The site on phosphoribosyl-AMP cyclohydrolase posed a problem of mixed chemistry. An alanine-rich helix and neighbouring strands presented a broad, largely nonpolar surface, while an adjoining loop carried acidic side chains. An antibody Fv had to meet both with one set of loops.

Target sequence: MEVLFKPTKASEVPIRHDYDQAVSYFVGAAAAGDDIGIKEDKGFAINPWTAVRFENSKTILNADSATAMGEYYFTTLEGTVAKVEYTFQYKRGADGNLKIVVHHSSLPYSP

Starting Fv: VH: QVQLQQPGSELVRPGASVKLSCKASGYSIDFLLMHWVKQRPGQGLEWIGNILTIFGLTNYNEKFKRKATLTVDTSSNTAYMELSSLTSEDSAVYFCTVGIGEYWGQGTSVTVSS VL: DVVMTQTPLSLPVSLGDQASISCRSSQSLLARNGINLLHWYLQKPGQSPKLLIYKASERDSGVPDRFSGSGSGTDFTLKISRVEAEDLGVYFCSQFVYYSGTFGGGTKLEIK

Predicted complex (target, then binder):
Amino acid sequence: MEVLFKPTKASEVPIRHDYDQAVSYFVGAAAAGDDIGIKEDKGFAINPWTAVRFENSKTILNADSATAMGEYYFTTLEGTVAKVEYTFQYKRGADGNLKIVVHHSSLPYSP
Amino acid sequence: QVQLQQPGSELVRPGASVKLSCKASGYSIDFLLMHWVKQRPGQGLEWIGNILTIFGLTNYNEKFKRKATLTVDTSSNTAYMELSSLTSEDSAVYFCTVGIGEYWGQGTSVTVSS
Amino acid sequence: DVVMTQTPLSLPVSLGDQASISCRSSQSLLARNGINLLHWYLQKPGQSPKLLIYKASERDSGVPDRFSGSGSGTDFTLKISRVEAEDLGVYFCSQFVYYSGTFGGGTKLEIK
């Protein structure tokens, strides 16, 4: 199964189109291993965050897919809040479960 | 802050299965790399496996591949480990932990007794 | 497979002493990006492990500065400059990576 993954903290490979490239972002280049690790990746899932909170705006449901947009708020160790905008798309897999196929995050516009 | 809640104890019979839960609060399980760790009384720590929850991708210690099954339920923000074909060697405390061990559950004590 | 060996297995100390614990791995834990994938934990009796030091030398939030980590590659050391009663327990080194996790055998820090 493929994924379209665009995180906010990748500049050299900003768009990821398979699970290996997405795994590298979440676990970091070192923890992903030499085969799949992408050098710029620091490990979103293994960095200490104090909190995350979702504010979903809308979900569009279809028979075999769902698309959601919203914002999530990450609290840093310094206590500041980072606001991130998301677009997620889910598709029903062969096992009948919804699987994420698009995970796109962006930073709010900054003049 | 992240908290991981595990039930305190489970008493099970040999040959049965048990499904252990690890409920995350204060944080979405979607963004976690969840590990499971075994500790028998008076012994060290043994890594069972992990799950990258957002994609449901699992890795197992070869020793536990036919013993443990890791799953997640994102709607309940809960990770699960099922242990099958229980023997006395499976009597232990089982921890869930995340990332590089930033947060740990309090552990579930599993006792396999006839 | 990575094998991690801790020495000593038991470390009796007096309060106020310096303590030093060694962790040696069978393979280098130094990743290509210069990060050492070695972490230290304290497990007090009846409790779950608690992270102390990550990436060989970085103190976790709230960990007193009397704890320090050093080393690179295959040889790592945890030092406690002045042992306090709250420091007693079992210390573990570990590597957690995407494909696997490994723990050292533990070092019990106890009062003489």

Every verdict on binding came from a prediction, and the structures too were computed rather than measured. Binder residues carry the prefix VH or VL and are numbered sequentially along each chain; unprefixed residues belong to the target.

At the start, CDR-H1 lay against the strands around V52, CDR-H2 covered the helix from Y19 to F26, and VL met the end of that helix and the loop at D34. A script chose the substitutions, applying each step to the best design so far, the incumbent.

## Step 1: CDR-H1 and CDR-L3

According to the prediction, VH F31L, VH L32I and VL Y98K together made the binder far worse at holding the target. VH F31 had nestled among F44, V52, F54, Y72 and F74, VH L32 had grazed A45, and VL Y98 had covered V23 and V27. The variant could not be placed reliably, so the cost of removing two aromatic rings remained only a possible explanation.

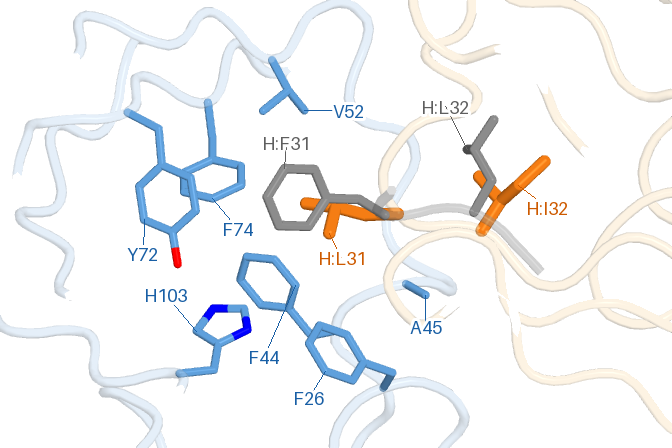
VH F31L and VH L32I near F44, A45 and F74, with old side chains gray, new ones orange and target residues blue. These views use one predicted model apiece and draw its polar contacts as dashes; the description keeps to bonds found in a majority of the models.

## Step 2: VH 55

With VH F55Y in place, the Fv was expected to bind better, and it became the incumbent. The CDR-H2 ring kept its packing against Y19, A22, F26 and I100, while the added hydroxyl hydrogen-bonded to H103. Adding a polar bond without sacrificing nonpolar contact probably explained the gain. Elsewhere, VH S28 gained a backbone hydrogen bond with W49, and VL R32 lost its salt bridge to D34.

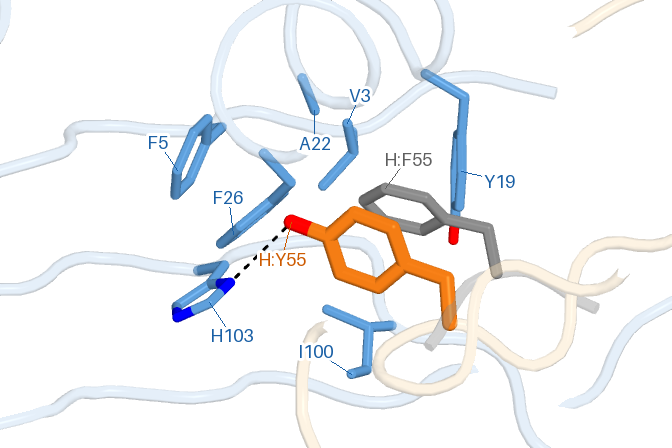
VH F55Y among Y19, A22, F26, I100 and H103.

## Step 3: VL 99

VL Y99R improved predicted binding and was carried forward. The CDR-L3 tyrosine had hydrogen-bonded to D20 and rested on I36, whereas arginine only brushed A32, D35 and I36. These sparse contacts did not explain the gain, although a positive charge plausibly suited the acidic loop.

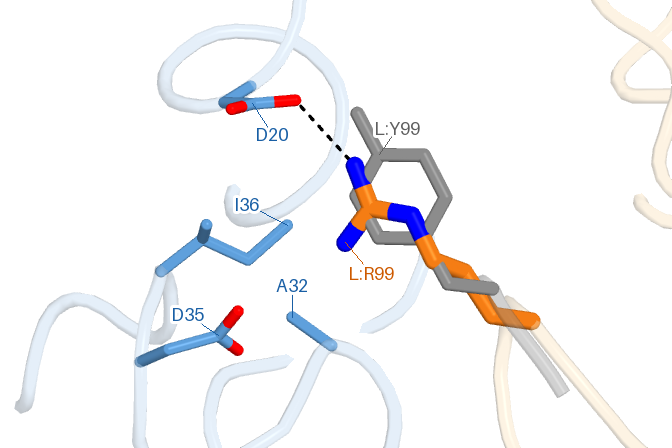
VL Y99R beside D20, A32, D35 and I36.

## Step 4: VH 27, VH 52 and VL 99

The computed effect of VH Y27K, VH L52S and VL R99K was a large reduction in binding. In CDR-H1, lysine gave up the tyrosine's packing on P48; in CDR-H2, serine scarcely reached V23, where leucine had covered both V23 and F26. VL K99 formed a salt bridge with D20, but the lost nonpolar contact may have outweighed it.

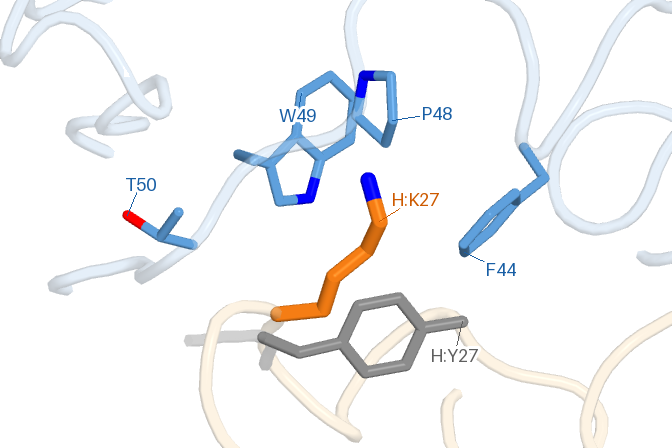
VH Y27K near P48, W49 and T50, with the old binder laid onto the new pose.

## Step 5: VL 32

Set against the incumbent, the VL R32K variant was a weaker predicted binder. This CDR-L1 arginine had lain against D34 and donated a hydrogen bond to its backbone. Lysine kept only the main-chain bond to D34 and formed a salt bridge with D35 instead. Several VH contacts also changed, so the cause may not have been local.

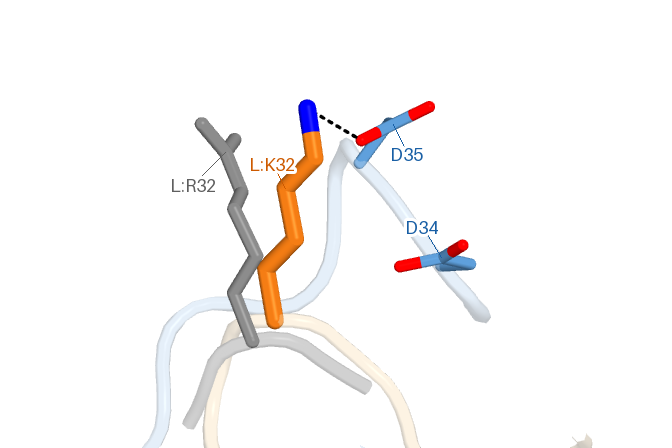
VL R32K beside D34 and D35, with the old binder laid onto the new pose.

## Step 6: VH 30, VH 100 and VL 97

The prediction had VH D30T, VH I100Y and VL V97S improving the hold on the target, and all three entered the incumbent. Threonine in CDR-H1 touched F54 as well as V52 and removed a charge from nonpolar surroundings, a plausible benefit. The CDR-H3 tyrosine just reached I46, where isoleucine had lacked a steady contact, and the CDR-L3 serine loosened the contact with A31. No single substitution could be credited.

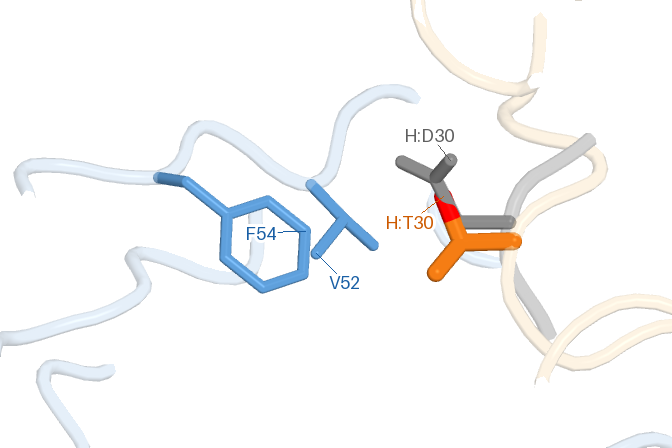
VH D30T beside V52 and F54.

## Step 7: VH 28, VL 30 and VL 99

With VH S28I, VL L30D and VL R99D, the Fv was expected to bind far worse. Isoleucine preserved the serine's contacts with W49, A51 and V52, but neither aspartate found a steady partner. VL L30 had skimmed D34, and VL R99 had by now formed a salt bridge with D35. Repulsion from the acidic loop was therefore a reasonable inference.

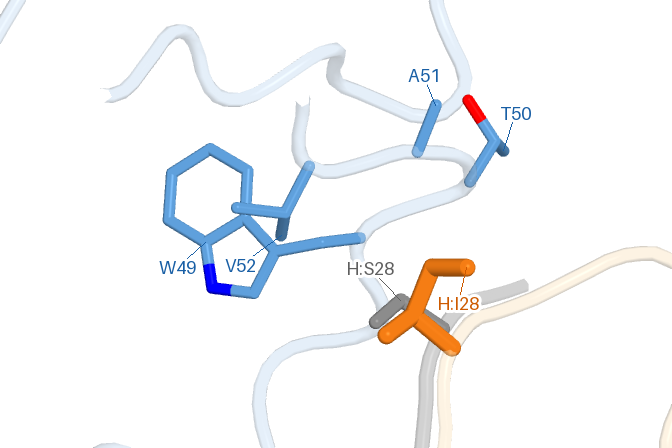
VH S28I alongside W49, T50, A51 and V52.

## Step 8: CDR-H1 and CDR-H2

VH T30Y, VH L33I and VH L57D sharply reduced modelled binding. Tyrosine lost the threonine's packing on V52 and barely met F54, while isoleucine retained the contact with V27. Aspartate hydrogen-bonded to Y19 but put a charge where leucine had offered a nonpolar surface. The whole pose shifted and the bond from VH Y55 to H103 disappeared, leaving the blame hard to divide.

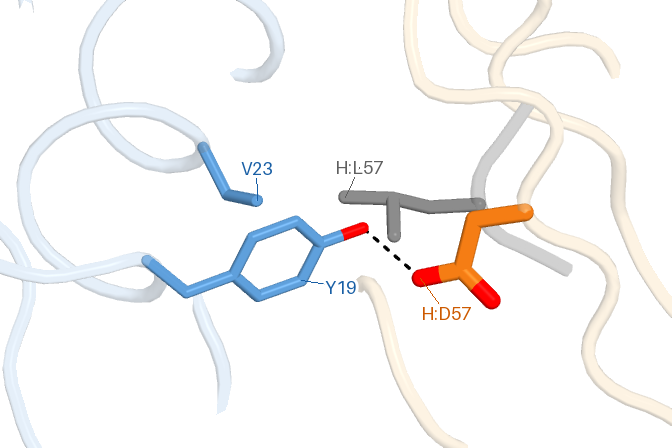
VH L57D near Y19 and V23.

## Step 9: VL 32 revisited

The effect of VL R32K, now tried on the newer incumbent, was to leave predicted binding about the same. Lysine stayed against D34 and kept its main-chain hydrogen bond, though the arginine's salt bridge and side-chain bond to the target backbone were lost. The contrast with step 5 suggested that the cost of this exchange depended on the surrounding interface.

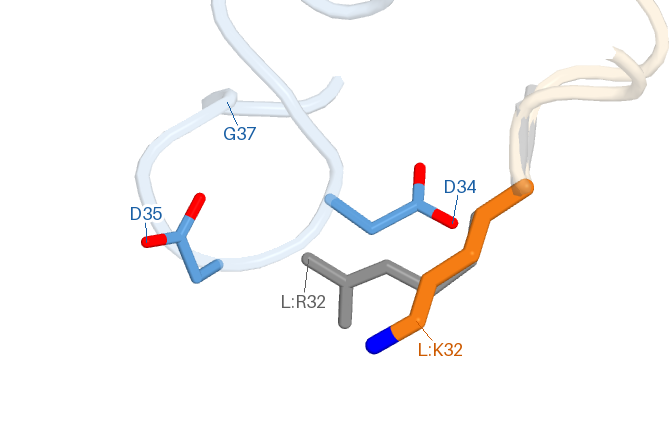
VL R32K near D34, D35 and G37.

## Step 10: VH 27, VL 32 and VL 55

The variant carrying VH Y27H, VL R32F and VL K55I was computed to be a weaker binder. Histidine traded packing on P48 for hydrogen bonds with W49 and T50, while neighbouring VH S28 lost its own bond to W49. Phenylalanine exchanged the D34 salt bridge for wider packing, and the CDR-L2 isoleucine lost a faint contact with I46. The new contacts apparently did not repay those displaced.

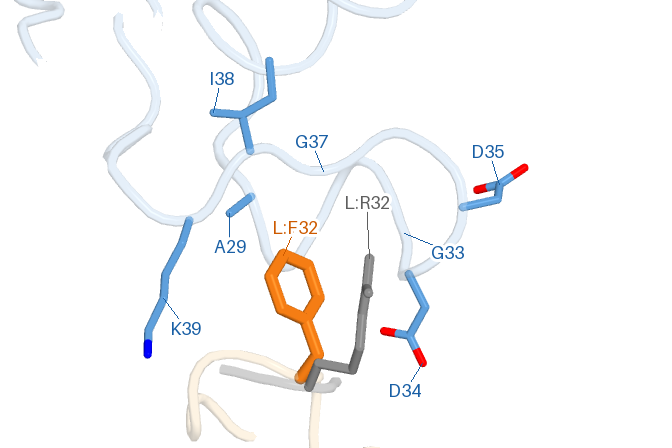
VL R32F among A29, D34, G37 and K39.

## Step 11: VH 55 revisited

According to the prediction, VH Y55L alone greatly weakened the hold on the target. Leucine touched A22, V23 and F26, but no longer packed against Y19 or I100 and could not hydrogen-bond to H103. Hydrophobicity alone seemed insufficient in a pocket that accommodated both the reach of a ring and a polar tip.

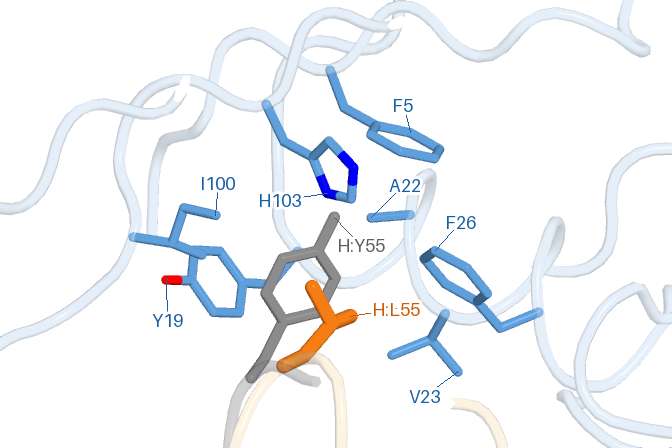
VH Y55L among Y19, A22, V23, F26, I100 and H103.

## Step 12: CDR-H3 and CDR-L1

With VH Y100F, VL N33H and VL I35V in place, expected binding was much the same, and the incumbent stayed. Phenylalanine grazed I46 as tyrosine had, and valine preserved the contact with A30. Histidine settled against A29 and K39, where asparagine had only skirted the helix, but the extra packing brought no evident benefit.

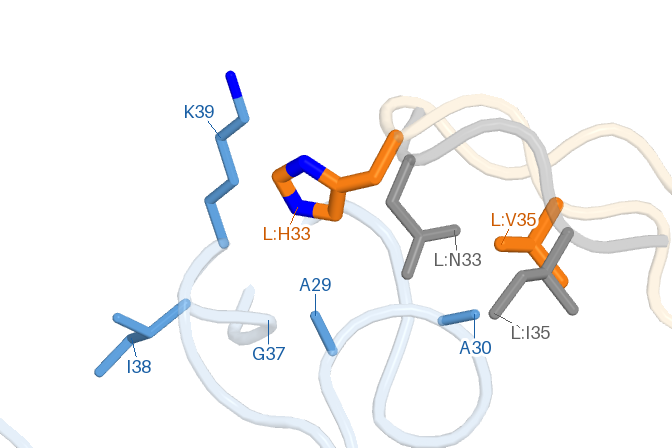
VL N33H and VL I35V near A29, A30 and K39.

## Step 13: VL 37

VL L37V did essentially nothing to predicted binding and was not retained. The shorter CDR-L1 side chain kept A30 but released A31, while VH L32 gained contact with A45. Full coverage of the alanine pair from this position appeared dispensable.

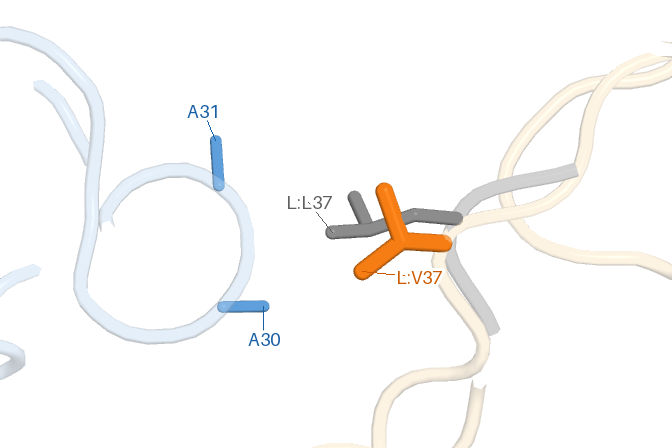
VL L37V beside A30 and A31.

## Step 14: A ring at VL 32

Under VL R32F alone, modelled engagement was comparable to that of the incumbent, which stayed. The ring spread over A29, D34, G37 and K39 and kept the main-chain bond to D34, perhaps compensating for the lost salt bridge. This suggested that the decline in step 10 involved the other substitutions or their combination with this one.

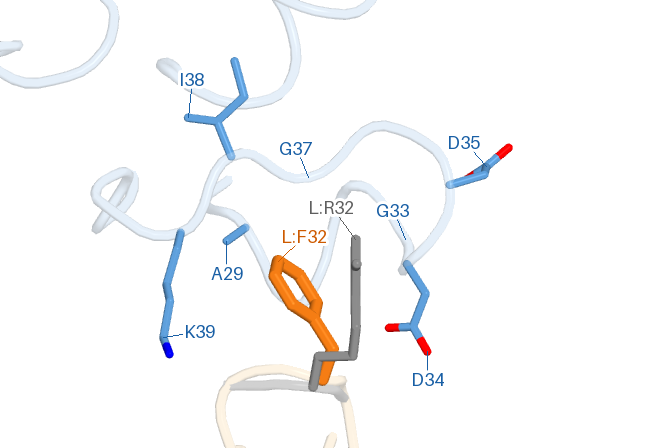
VL R32F against A29, D34, G37 and K39.

## Step 15: VH 28, VH 55 and VL 97

Set against the incumbent, the variant with VH S28I, VH Y55F and VL S97I was a far weaker predicted binder. The isoleucines added packing on W49 and A31 respectively, but phenylalanine forfeited the bond to H103. VH T30 and VH F31 also lost strand contacts. The missing hydroxyl fitted the lesson of step 2, though a disturbed CDR-H1 may have contributed.

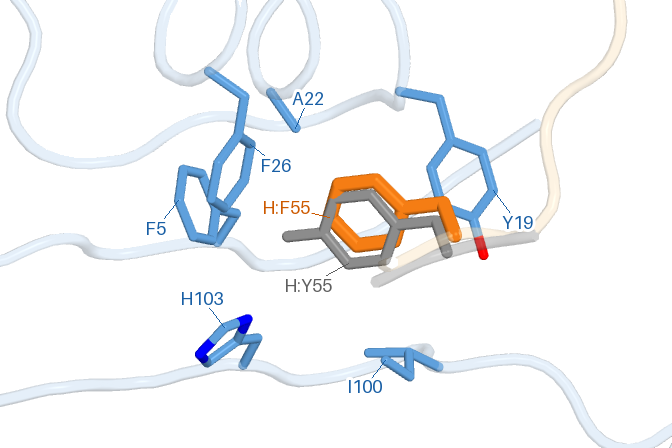
VH Y55F among Y19, F26, I100 and H103.

## Step 16: VH 31, VH 32 and VH 57

VH F31I, VH L32V and VH L57V were predicted to make the binder no better or worse, and were not kept. Isoleucine retained F26, F44 and F74, losing V52 and Y72 but gaining A45. The valines preserved the leucines' light touch on A45 and packing on Y19. An aromatic ring at VH 31 thus appeared unnecessary, at least in this combination.

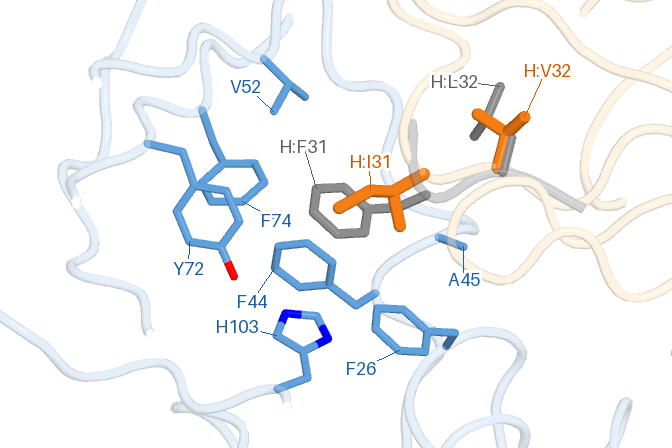
VH F31I and VH L32V near F26, F44, A45, V52, Y72 and F74.

## Step 17: VL 98

With VL Y98L, the Fv was expected to bind worse. Leucine kept the packing on V23 and the backbone hydrogen bond with A31, and even added contact with A32. The contacts did not account for the decline, though a broad tyrosine ring may have fitted this helix face better.

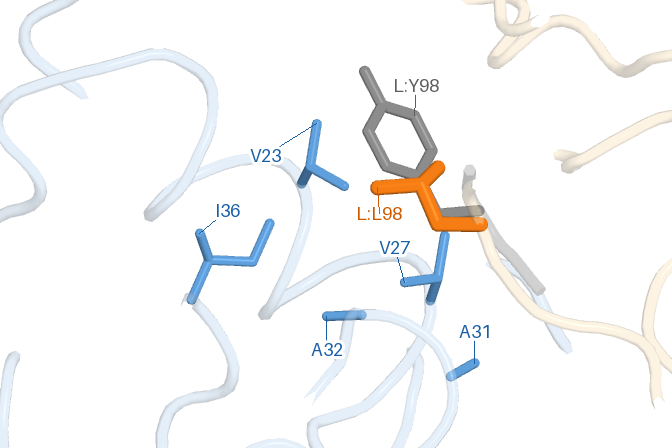
VL Y98L near V23, V27, A31 and A32.

## The resulting design

The best design was the incumbent from step 6, which carried VH D30T, VH F55Y, VH I100Y, VL V97S and VL Y99R. It was predicted to bind far better than the starting Fv, with a confidently modelled interface.

Final Fv: VH: QVQLQQPGSELVRPGASVKLSCKASGYSITFLLMHWVKQRPGQGLEWIGNILTIYGLTNYNEKFKRKATLTVDTSSNTAYMELSSLTSEDSAVYFCTVGYGEYWGQGTSVTVSS VL: DVVMTQTPLSLPVSLGDQASISCRSSQSLLARNGINLLHWYLQKPGQSPKLLIYKASERDSGVPDRFSGSGSGTDFTLKISRVEAEDLGVYFCSQFSYRSGTFGGGTKLEIK

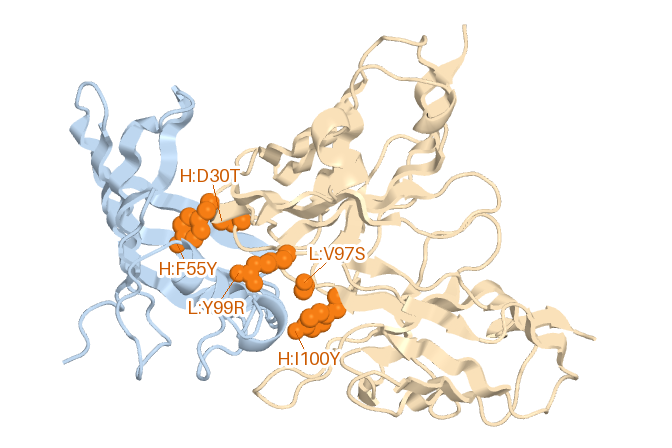
The final complex, with the target pale blue, the binder pale orange and side chains that differ from the start as orange spheres.

The predictions favored a nonpolar core with one well-placed hydroxyl. Tyrosine at VH 55, packed among Y19, A22, F26 and I100 and bonded to H103, was the clearest preference, ahead of both phenylalanine and leucine. Around it, the favored designs placed hydrophobic side chains at VH 31 against F26, F44 and F74 and at VH 52 and VH 57 along the helix, with threonine at VH 30, although these positions were changed only in combinations. Tyrosine was preferred to leucine at VL 98, and backbone bonds from that residue and VH S28 tied the binder to A31 and W49.

Beside the acidic loop, the predictions favored arginine at VL 99, whereas VL 32 accepted arginine, lysine or phenylalanine in the final background. They disfavored combinations that brought aspartate near that loop or Y19, put isoleucine at VH 28, or replaced large nonpolar contacts on the helix with small polar or charged side chains.